Substitutions in a nanobody designed against a Thermoprotei aspartic protease

The target is a clan AA aspartic protease from Thermoprotei.

Target sequence: MAFHVGITFAEVEISGRRYRALVDTGFNGELVVSRRVAEEAGLRPFRTRERVLADGRVVKTGVAVAVVKINGEETEAFVEILDELPLDVLIGVYALERLGYVVDPRTGRLEKIGMYLI

Starting nanobody, numbered sequentially along its chain: QVQLQESGGGLVQPGGSLRLSCAASGSISSPYVMGWYRQAPGKQREPVAISNSRGNTDYAEPVKGRFTISRDNAQNKVYLQMNSLKPEDTAVYYCWLLRSMFLDTSWGQGTQVTVSS

The predicted pose of the binder on its target:
């Protein structure tokens, strides 16, 4: 699947709580949430990772596993907790591809793969 | 390092209009999202508007139909056109930029918007 630059919004449910998420095809990962969302959804990190920001600062993030529902379809996903995220939830291409979605490059909308394919 | 500079805040009467600008400088080297938050005295910071490089936008409910976010990709600027301003729009307005590949966020220092007679 080719990466696409369109951005759209989706409803996501994380451990039973609903959020409006930004789909970001520039993010090659699964999910990132703010600390507030992580606390509200009861996410329990099982490890930390370090991210080196482009300016050289090092931040630590927590990583949890959660059942997430995106547009009504469930998957298990890694969820990274990033305190400085200016959004509730960011969804990357790997979570969408697992559920069979792509972003239409003409419209920026989520489209379900396989409705018209074998 | 991306740096943001806001401009266009000020004092305006109810029903008036104001246009905020936010210019991004430095090495972006990534797809990015830009947006606006606001914070009124004694209240939590709240989202106002979001724009991406492709022109997709979203707005908070209190401002839908009155505010328009737009983007100038050639100059790496984002604008917030605020029409039909109300006293409850009084706040410090913050520009932000999230670089998608790095997941880092830059914030502006804020610009005051005051709507009163």
């Amino acid at each position: 699947m080719a990466f696409h630059v369109g951005i759209t919004f989706a409803e996501v449910e994380i451990s039973g709580r609903r959020y409006r998420a930004l789909v970001d095809t520039g993010f090659n990962g699964e999910l990132v949430v703010s600390r507030r969302v992580a606390e509200e959804a009861g996410l329990r990190p099982f490890r930390t990772r370090e991210r080196v920001l482009a300016d050289g600062r090092v931040v630590k993030t927590g990583v949890a596993v959660a059942v997430v529902k995106i547009n009504g379809e469930e998957t298990e996903a890694f969820v990274e907790i990033l305190d400085e995220l200016p959004l509730d939830v960011l969804i990357g291409v790997y979570a969408l591809e697992r559920l069979g979605y792509v972003v239409d490059p003409r419209t920026g909308r989520l489209e379900k793969i396989g409705m018209y394919l074998i | 390092q991306v740096q943001l500079q806001e401009s266009g805040g000020g004092l305006v009467q109810p029903g008036g209009s104001l246009r905020l600008s936010c210019a991004a400088s430095g090495s972006i080297s990534s797809p990015y999202v830009m947006g606006w938050y606001r914070q009124a005295p004694g209240k939590q910071r709240e989202p106002v508007a979001i724009s991406n490089s492709r022109g997709n936008t979203d707005y908070a409910e209190p401002v839908k139909g009155r505010f328009t976010i737009s983007r100038d990709n050639a100059q790496n600027k984002v604008y917030l056109q605020m029409n039909s301003l109300k006293p409850e729009d009084t706040a410090v307005y913050y520009c932000w930029l999230l670089r998608s590949m790095f997941l880092d966020t830059s914030w502006g220092q804020g610009t005051q918007v005051t709507v009163s007679s």

All structures and outcomes here come from computed predictions of the interface, and none from measurement.

1. Problem: Binder N52 grazes target G6 and I7, while binder N56 rests against I7 and hydrogen-bonds to its backbone. Does N52I/N56L bring about stronger predicted binding than that of the parent sequence, the best design so far? Solution: No, predicted binding weakens. The mutant cannot be placed reliably on the target. At least one of these polar amides may be needed, and both stay.

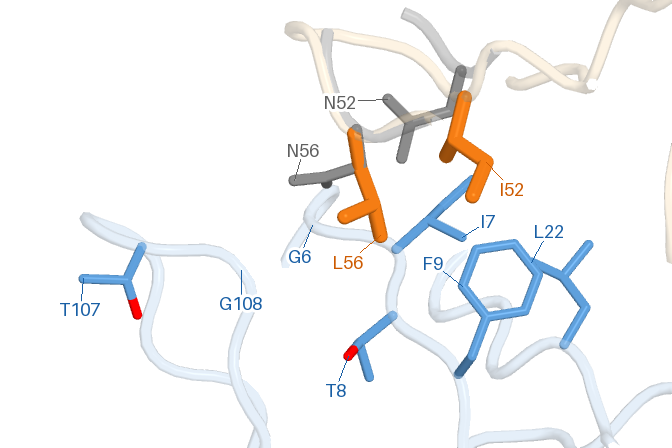
N52I/N56L overlaid on the parent pose near target G6, I7 and F9, with old side chains gray, new ones orange and target residues blue. These views use one predicted model apiece and draw its polar contacts as dashes; only those that persist from model to model count as bonds in the text.

2. Problem: Binder V33, in CDR1, touches target L22. Give a call on V33H: keep, cut, or indifferent? Solution: Keep; predicted binding improves greatly, and this mutant becomes the parent sequence. H33 retains target L22, adds I7 and hydrogen-bonds to D24, while binder L103 gains target V32 and L82. Giving the D24 carboxylate a partner, which valine cannot do, probably drives the gain.

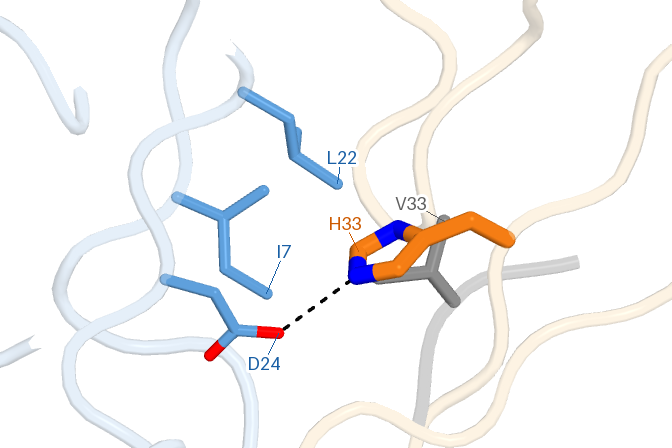
V33H beside target I7, L22 and D24.

3. Problem: In CDR3, binder S100 hydrogen-bonds to target D24 and touches L90, while binder L103 lies against target F27, V32, R51 and L82. Would S100N/L103V tighten or loosen the modelled grip? Solution: Loosen it severely, so the pair is dropped. No dependable pose emerges. Asparagine may crowd the serine's site, or valine may fall short of the hydrophobic patch.

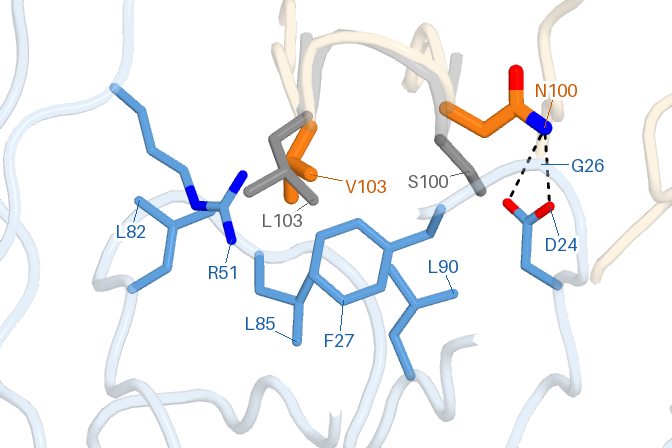
S100N/L103V among target D24, F27, L82 and L90.

4. Problem: Binder R54 skims target I7, T107 and G108; binder T105 touches target P86 and hydrogen-bonds to the E84 backbone. Does R54Y/T105R strengthen predicted binding? Solution: No, it weakens sharply, and the parent sequence stands. Binder Y54 meets target H4 and I7. Binder R105 preserves the threonine's contacts, reaches target L82 and forms a salt bridge with E84. Binder L103 loses target V32, but the contacts hardly explain so large a setback.

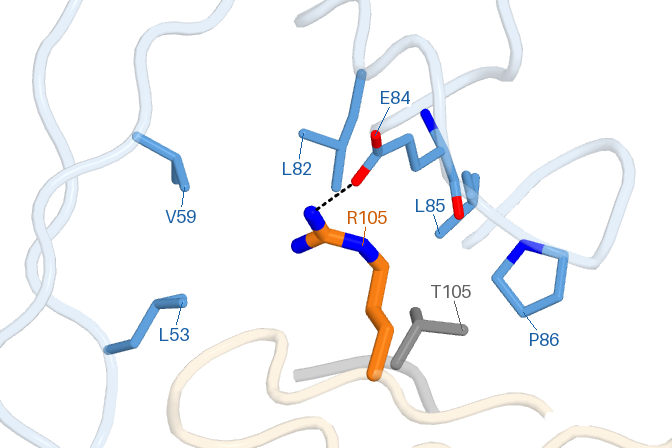
T105R near target L82, E84 and P86.

5. Problem: Binder P31 only brushes target H4, as binder D104 does target L53 and R57. What is the call on P31E/D104S: keep, cut, or indifferent? Solution: Indifferent; predicted binding is about flat, and neither substitution is carried forward. Binder E31 finds no lasting partner, and S104 settles against target L53. Both old residues seem peripheral in this pose.

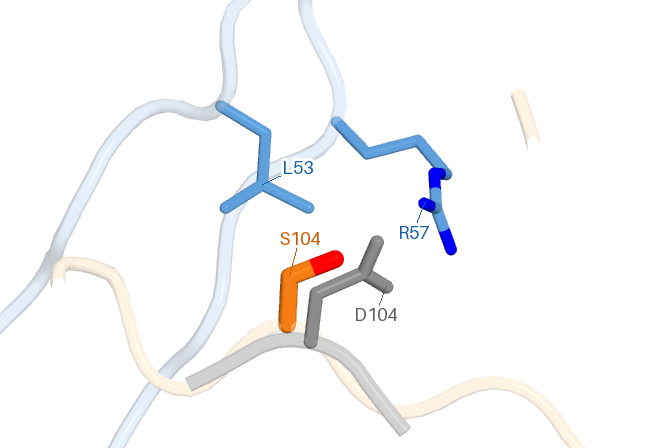
D104S beside target L53 and R57.

6. Problem: Binder H33 contacts target I7, L22 and D24; binder D58, in CDR2, touches target F9 and forms a salt bridge with R20. Would H33Y/D58H tighten or loosen the predicted grip? Solution: Tighten it, giving a new parent sequence. Binder Y33 lies against target L22 and D24, still hydrogen-bonding to D24, while binder H58 keeps target F9 without the salt bridge. The pose shifts, and binder Q1 gains a backbone hydrogen bond to target D55. Tyrosine plausibly suits a site that is part hydrophobic and part acidic, though this mutant cannot separate the two substitutions.

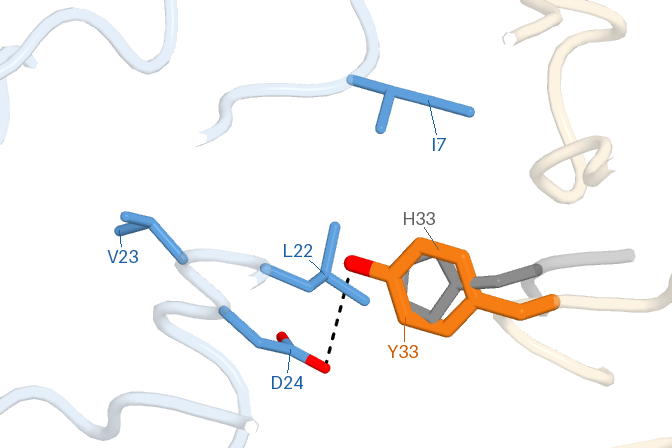
H33Y with target I7, L22, V23 and D24.

7. Problem: Binder N52 now rests on target I7, and binder F102 on target L53. Does N52R/F102W bring about stronger computed binding? Solution: No, it weakens greatly, and both substitutions are discarded. The mutant has no trustworthy pose. Both replacements are larger, so crowding is possible, as is a need for asparagine at binder position 52.

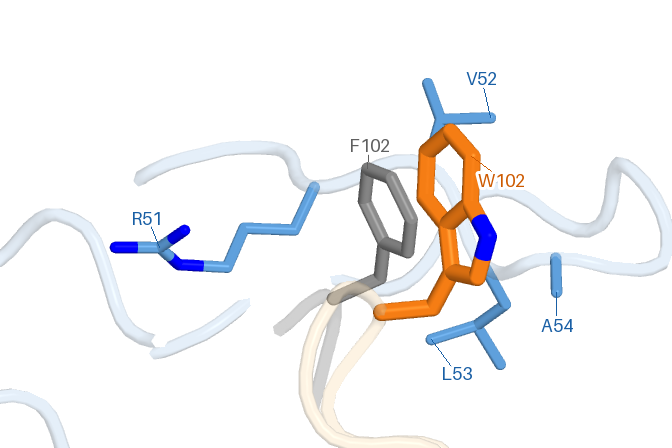
F102W near target R51, L53 and A54.

8. Problem: Binder N52, in CDR2, contacts target I7. Is N52T alone one to keep, to cut, or to treat as indifferent? Solution: Cut; predicted binding worsens greatly. T52 scarcely reaches target I7, the pose moves, and hydrogen bonds vanish between binder Q1 and target D55 and between binder Y37 and the target P86 backbone. Asparagine may help seat the whole nanobody, which would also fit the losses in the isoleucine and arginine mutants.

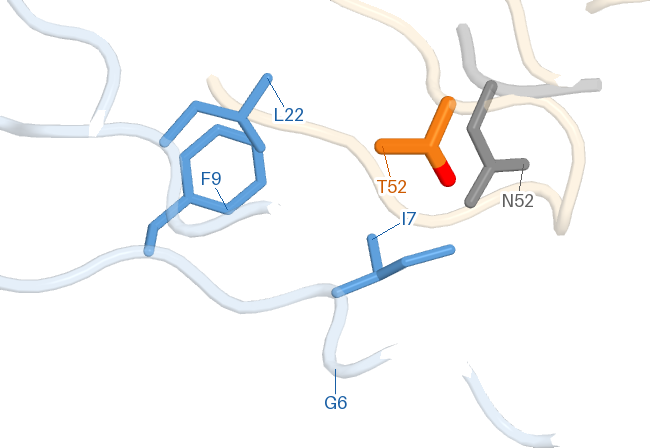
N52T near target G6, I7, F9 and L22.

9. Problem: Binder S100 hydrogen-bonds to target D24, while binder T105 now only grazes target R57, L82, E84 and P86. Would S100Y/T105S tighten or loosen the modelled grip? Solution: Loosen it drastically, so the parent sequence stays. No reliable placement is found. Both mutants that enlarge S100 fare badly, suggesting little room there, although each carries a second substitution.

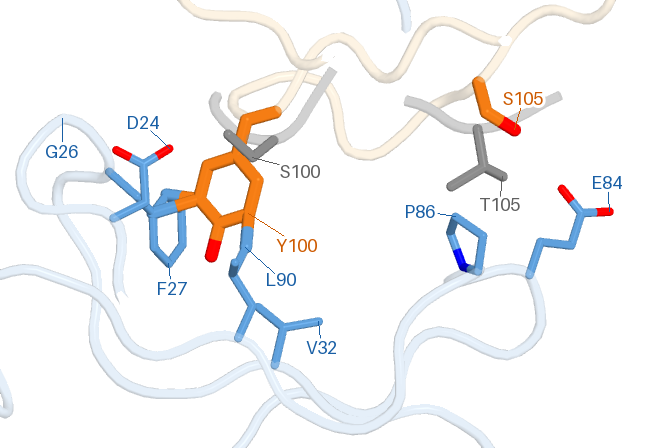
S100Y/T105S among target D24, F27, E84 and P86.

10. Problem: Binder N56, in CDR2, lies against target G6. Does N56E give stronger predicted binding than the parent sequence? Solution: No, it weakens, and asparagine stays. E56 touches target V5 and G6 and hydrogen-bonds to the G6 backbone, but binder F102 loses target L53. That loss, or placing a charge against an uncharged loop, may outweigh the new contacts in this background.

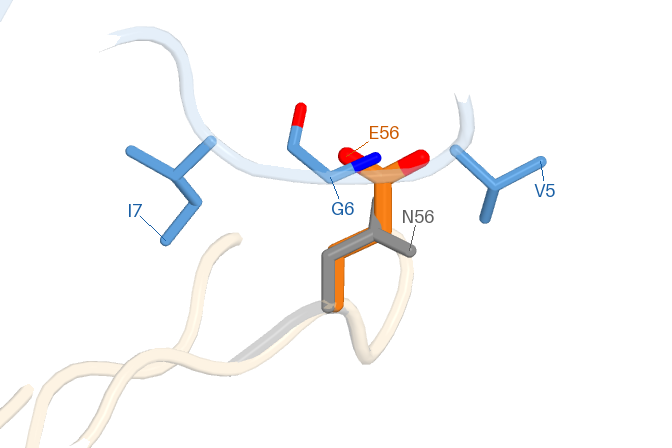
N56E beside target V5, G6 and I7.

11. Problem: Binder H58 sits against target F9. Give a call on the reversion H58D: keep, cut, or indifferent? Solution: Cut; predicted binding worsens. D58 retains target F9 and restores the salt bridge with R20, while binder D104 loses the one it now has with target R57. Histidine appears preferable in this background, perhaps because the exchange of salt bridges is a poor trade.

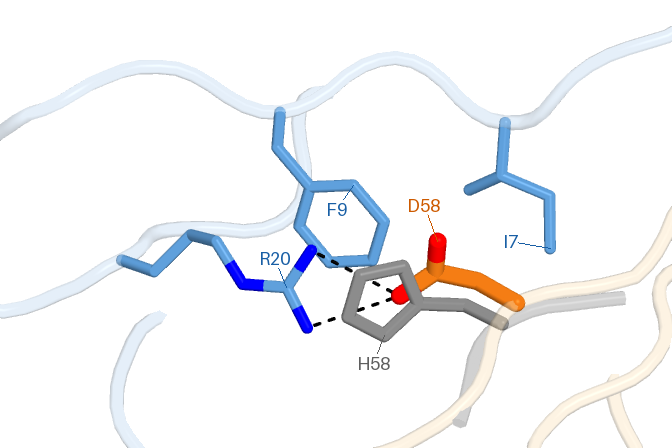
H58D with target I7, F9 and R20.

12. Problem: Binder I50 touches target I7; binder D104 touches target L53 and pairs with the charge of R57. Would I50E/D104N tighten or loosen the predicted grip? Solution: Loosen it greatly, and the mutant is set aside. Its pose is uncertain. One substitution puts a charge at a hydrophobic contact and the other removes a charge from a salt bridge, so either could be responsible.

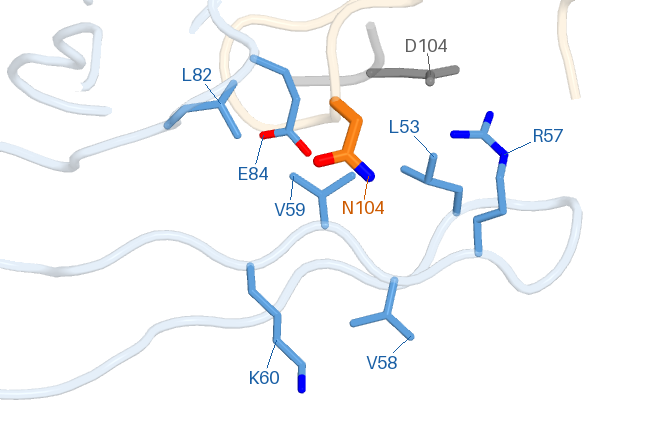
D104N overlaid on the parent pose near target L53, R57 and V59.

13. Problem: Binder S51 makes only glancing contact with target I7, and binder W96 lies against target P86. Does S51W/W96M bring about stronger modelled binding? Solution: No, it weakens severely, and neither substitution is kept. With no credible pose, the cause is unclear. Methionine gives up an aromatic face well suited to proline, while tryptophan may be too bulky to replace serine.

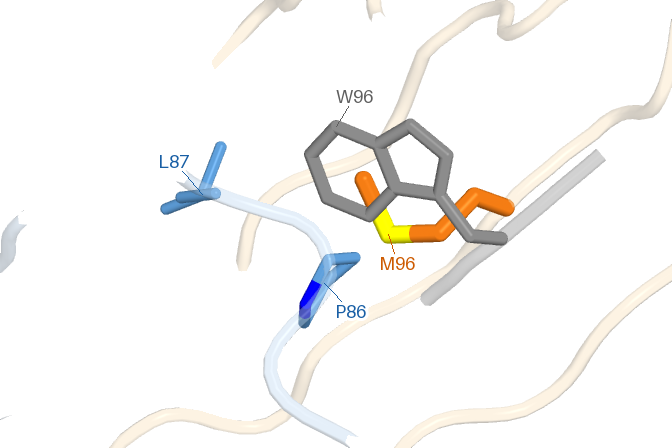
W96M beside target P86 and L87.

14. Problem: In CDR3, binder F102 contacts target L53, and binder T105 skims target R57, L82, E84 and P86. What is the call on F102N/T105V: keep, cut, or indifferent? Solution: Keep; predicted binding improves, making this the parent sequence. Binder N102 meets target R51, binder V105 nestles against target E84 and P86, and binder L103 trades target R51 for L82. The loop may now match polar and nonpolar surfaces better, but neither substitution can be credited alone.

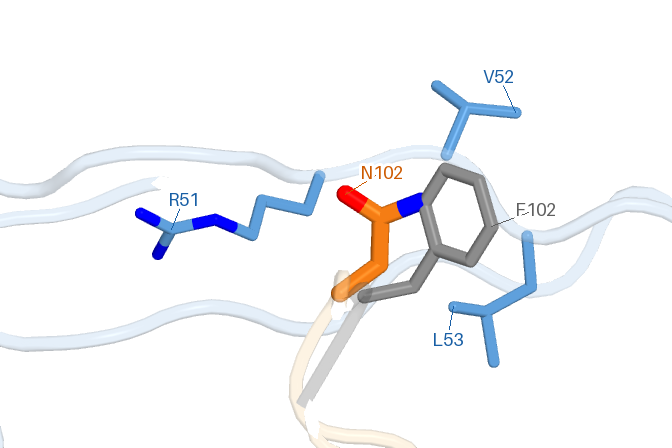
F102N next to target R51, V52 and L53.

15. Problem: Binder N56 touches target G6, and binder H58 touches target F9. Would N56E/H58D tighten or loosen the predicted grip? Solution: Neither, likely, so the parent sequence remains. Binder E56 contacts target V5 and G6, and binder D58 keeps target F9 while forming a salt bridge with R20. Each substitution is unfavorable in the previous parent, so the altered CDR3 may make them easier to tolerate.

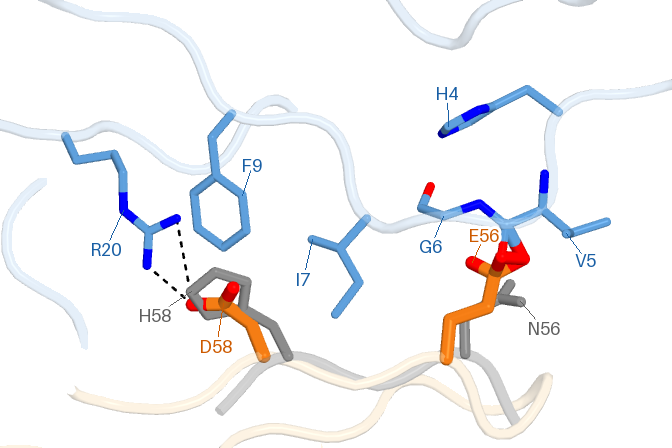
N56E/H58D near target V5, G6, F9 and R20.

16. Problem: Binder H58 still rests on target F9. Does H58D alone strengthen predicted binding in this parent sequence? Solution: No; it roughly matches the parent, and histidine stays. D58 again contacts target F9 and pairs with R20, while binder N102 loses target R51. The preference at this position seems to depend on the rest of the interface, with the salt bridge bringing no net gain in either background.

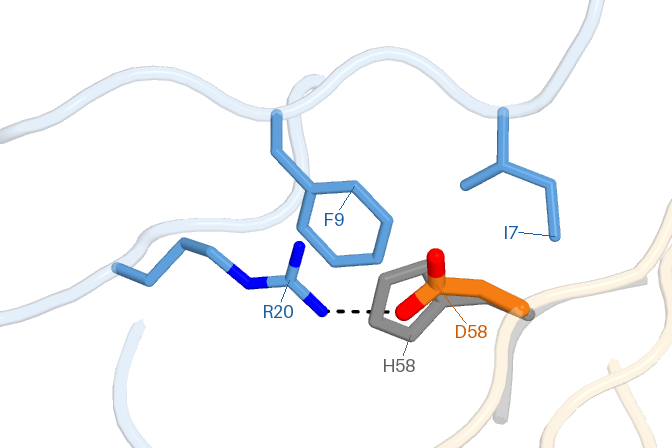
H58D alongside target I7, F9 and R20.

The best design is mutant 14, which carries V33Y/D58H/F102N/T105V relative to the start. Its interface is confidently modelled, and it is predicted to bind far better than the starting nanobody.

Final sequence: QVQLQESGGGLVQPGGSLRLSCAASGSISSPYYMGWYRQAPGKQREPVAISNSRGNTHYAEPVKGRFTISRDNAQNKVYLQMNSLKPEDTAVYYCWLLRSMNLDVSWGQGTQVTVSS

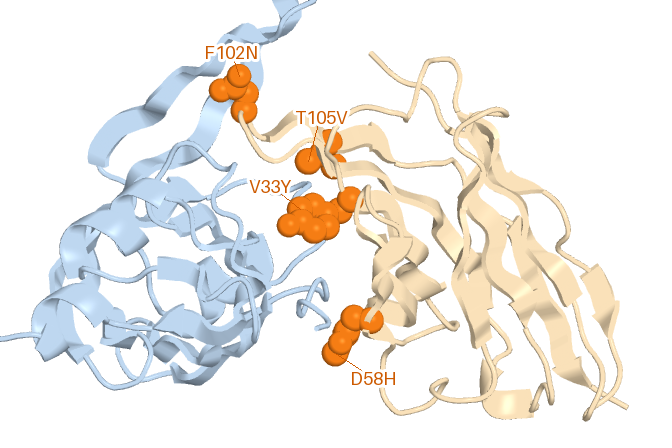
The final complex, with the target pale blue, the binder pale orange and side chains that differ from the start as orange spheres.

The predictions favor a binder that offers hydrogen bonds to target D24 and covers the surrounding hydrophobic surfaces. The clearest gain comes from a ring that can hydrogen-bond at binder position 33, histidine or tyrosine, with the small S100 as a second partner for D24. In CDR2, they favor N52 and probably a nonpolar I50 against target I7, with N56 beside target G6. Binder H58, on target F9, does as well as aspartate or better.

In CDR3, the favored design places L103 on target F27, V32 and L82, pairs binder D104 with target R57, and combines polar N102 with nonpolar V105. Binder Y37, W96, V105 and W107 gather around target P86. Support for these positions comes from modelled contacts and paired substitutions, so their individual requirements are less certain.

The predictions argue against replacing binder N52 and, more tentatively, against enlarging S100 or S51, shortening L103, charging I50 or removing the ring of W96. They also disfavor R54Y/T105R despite its added contacts: an extra salt bridge or hydrogen bond does not by itself improve predicted binding to this target.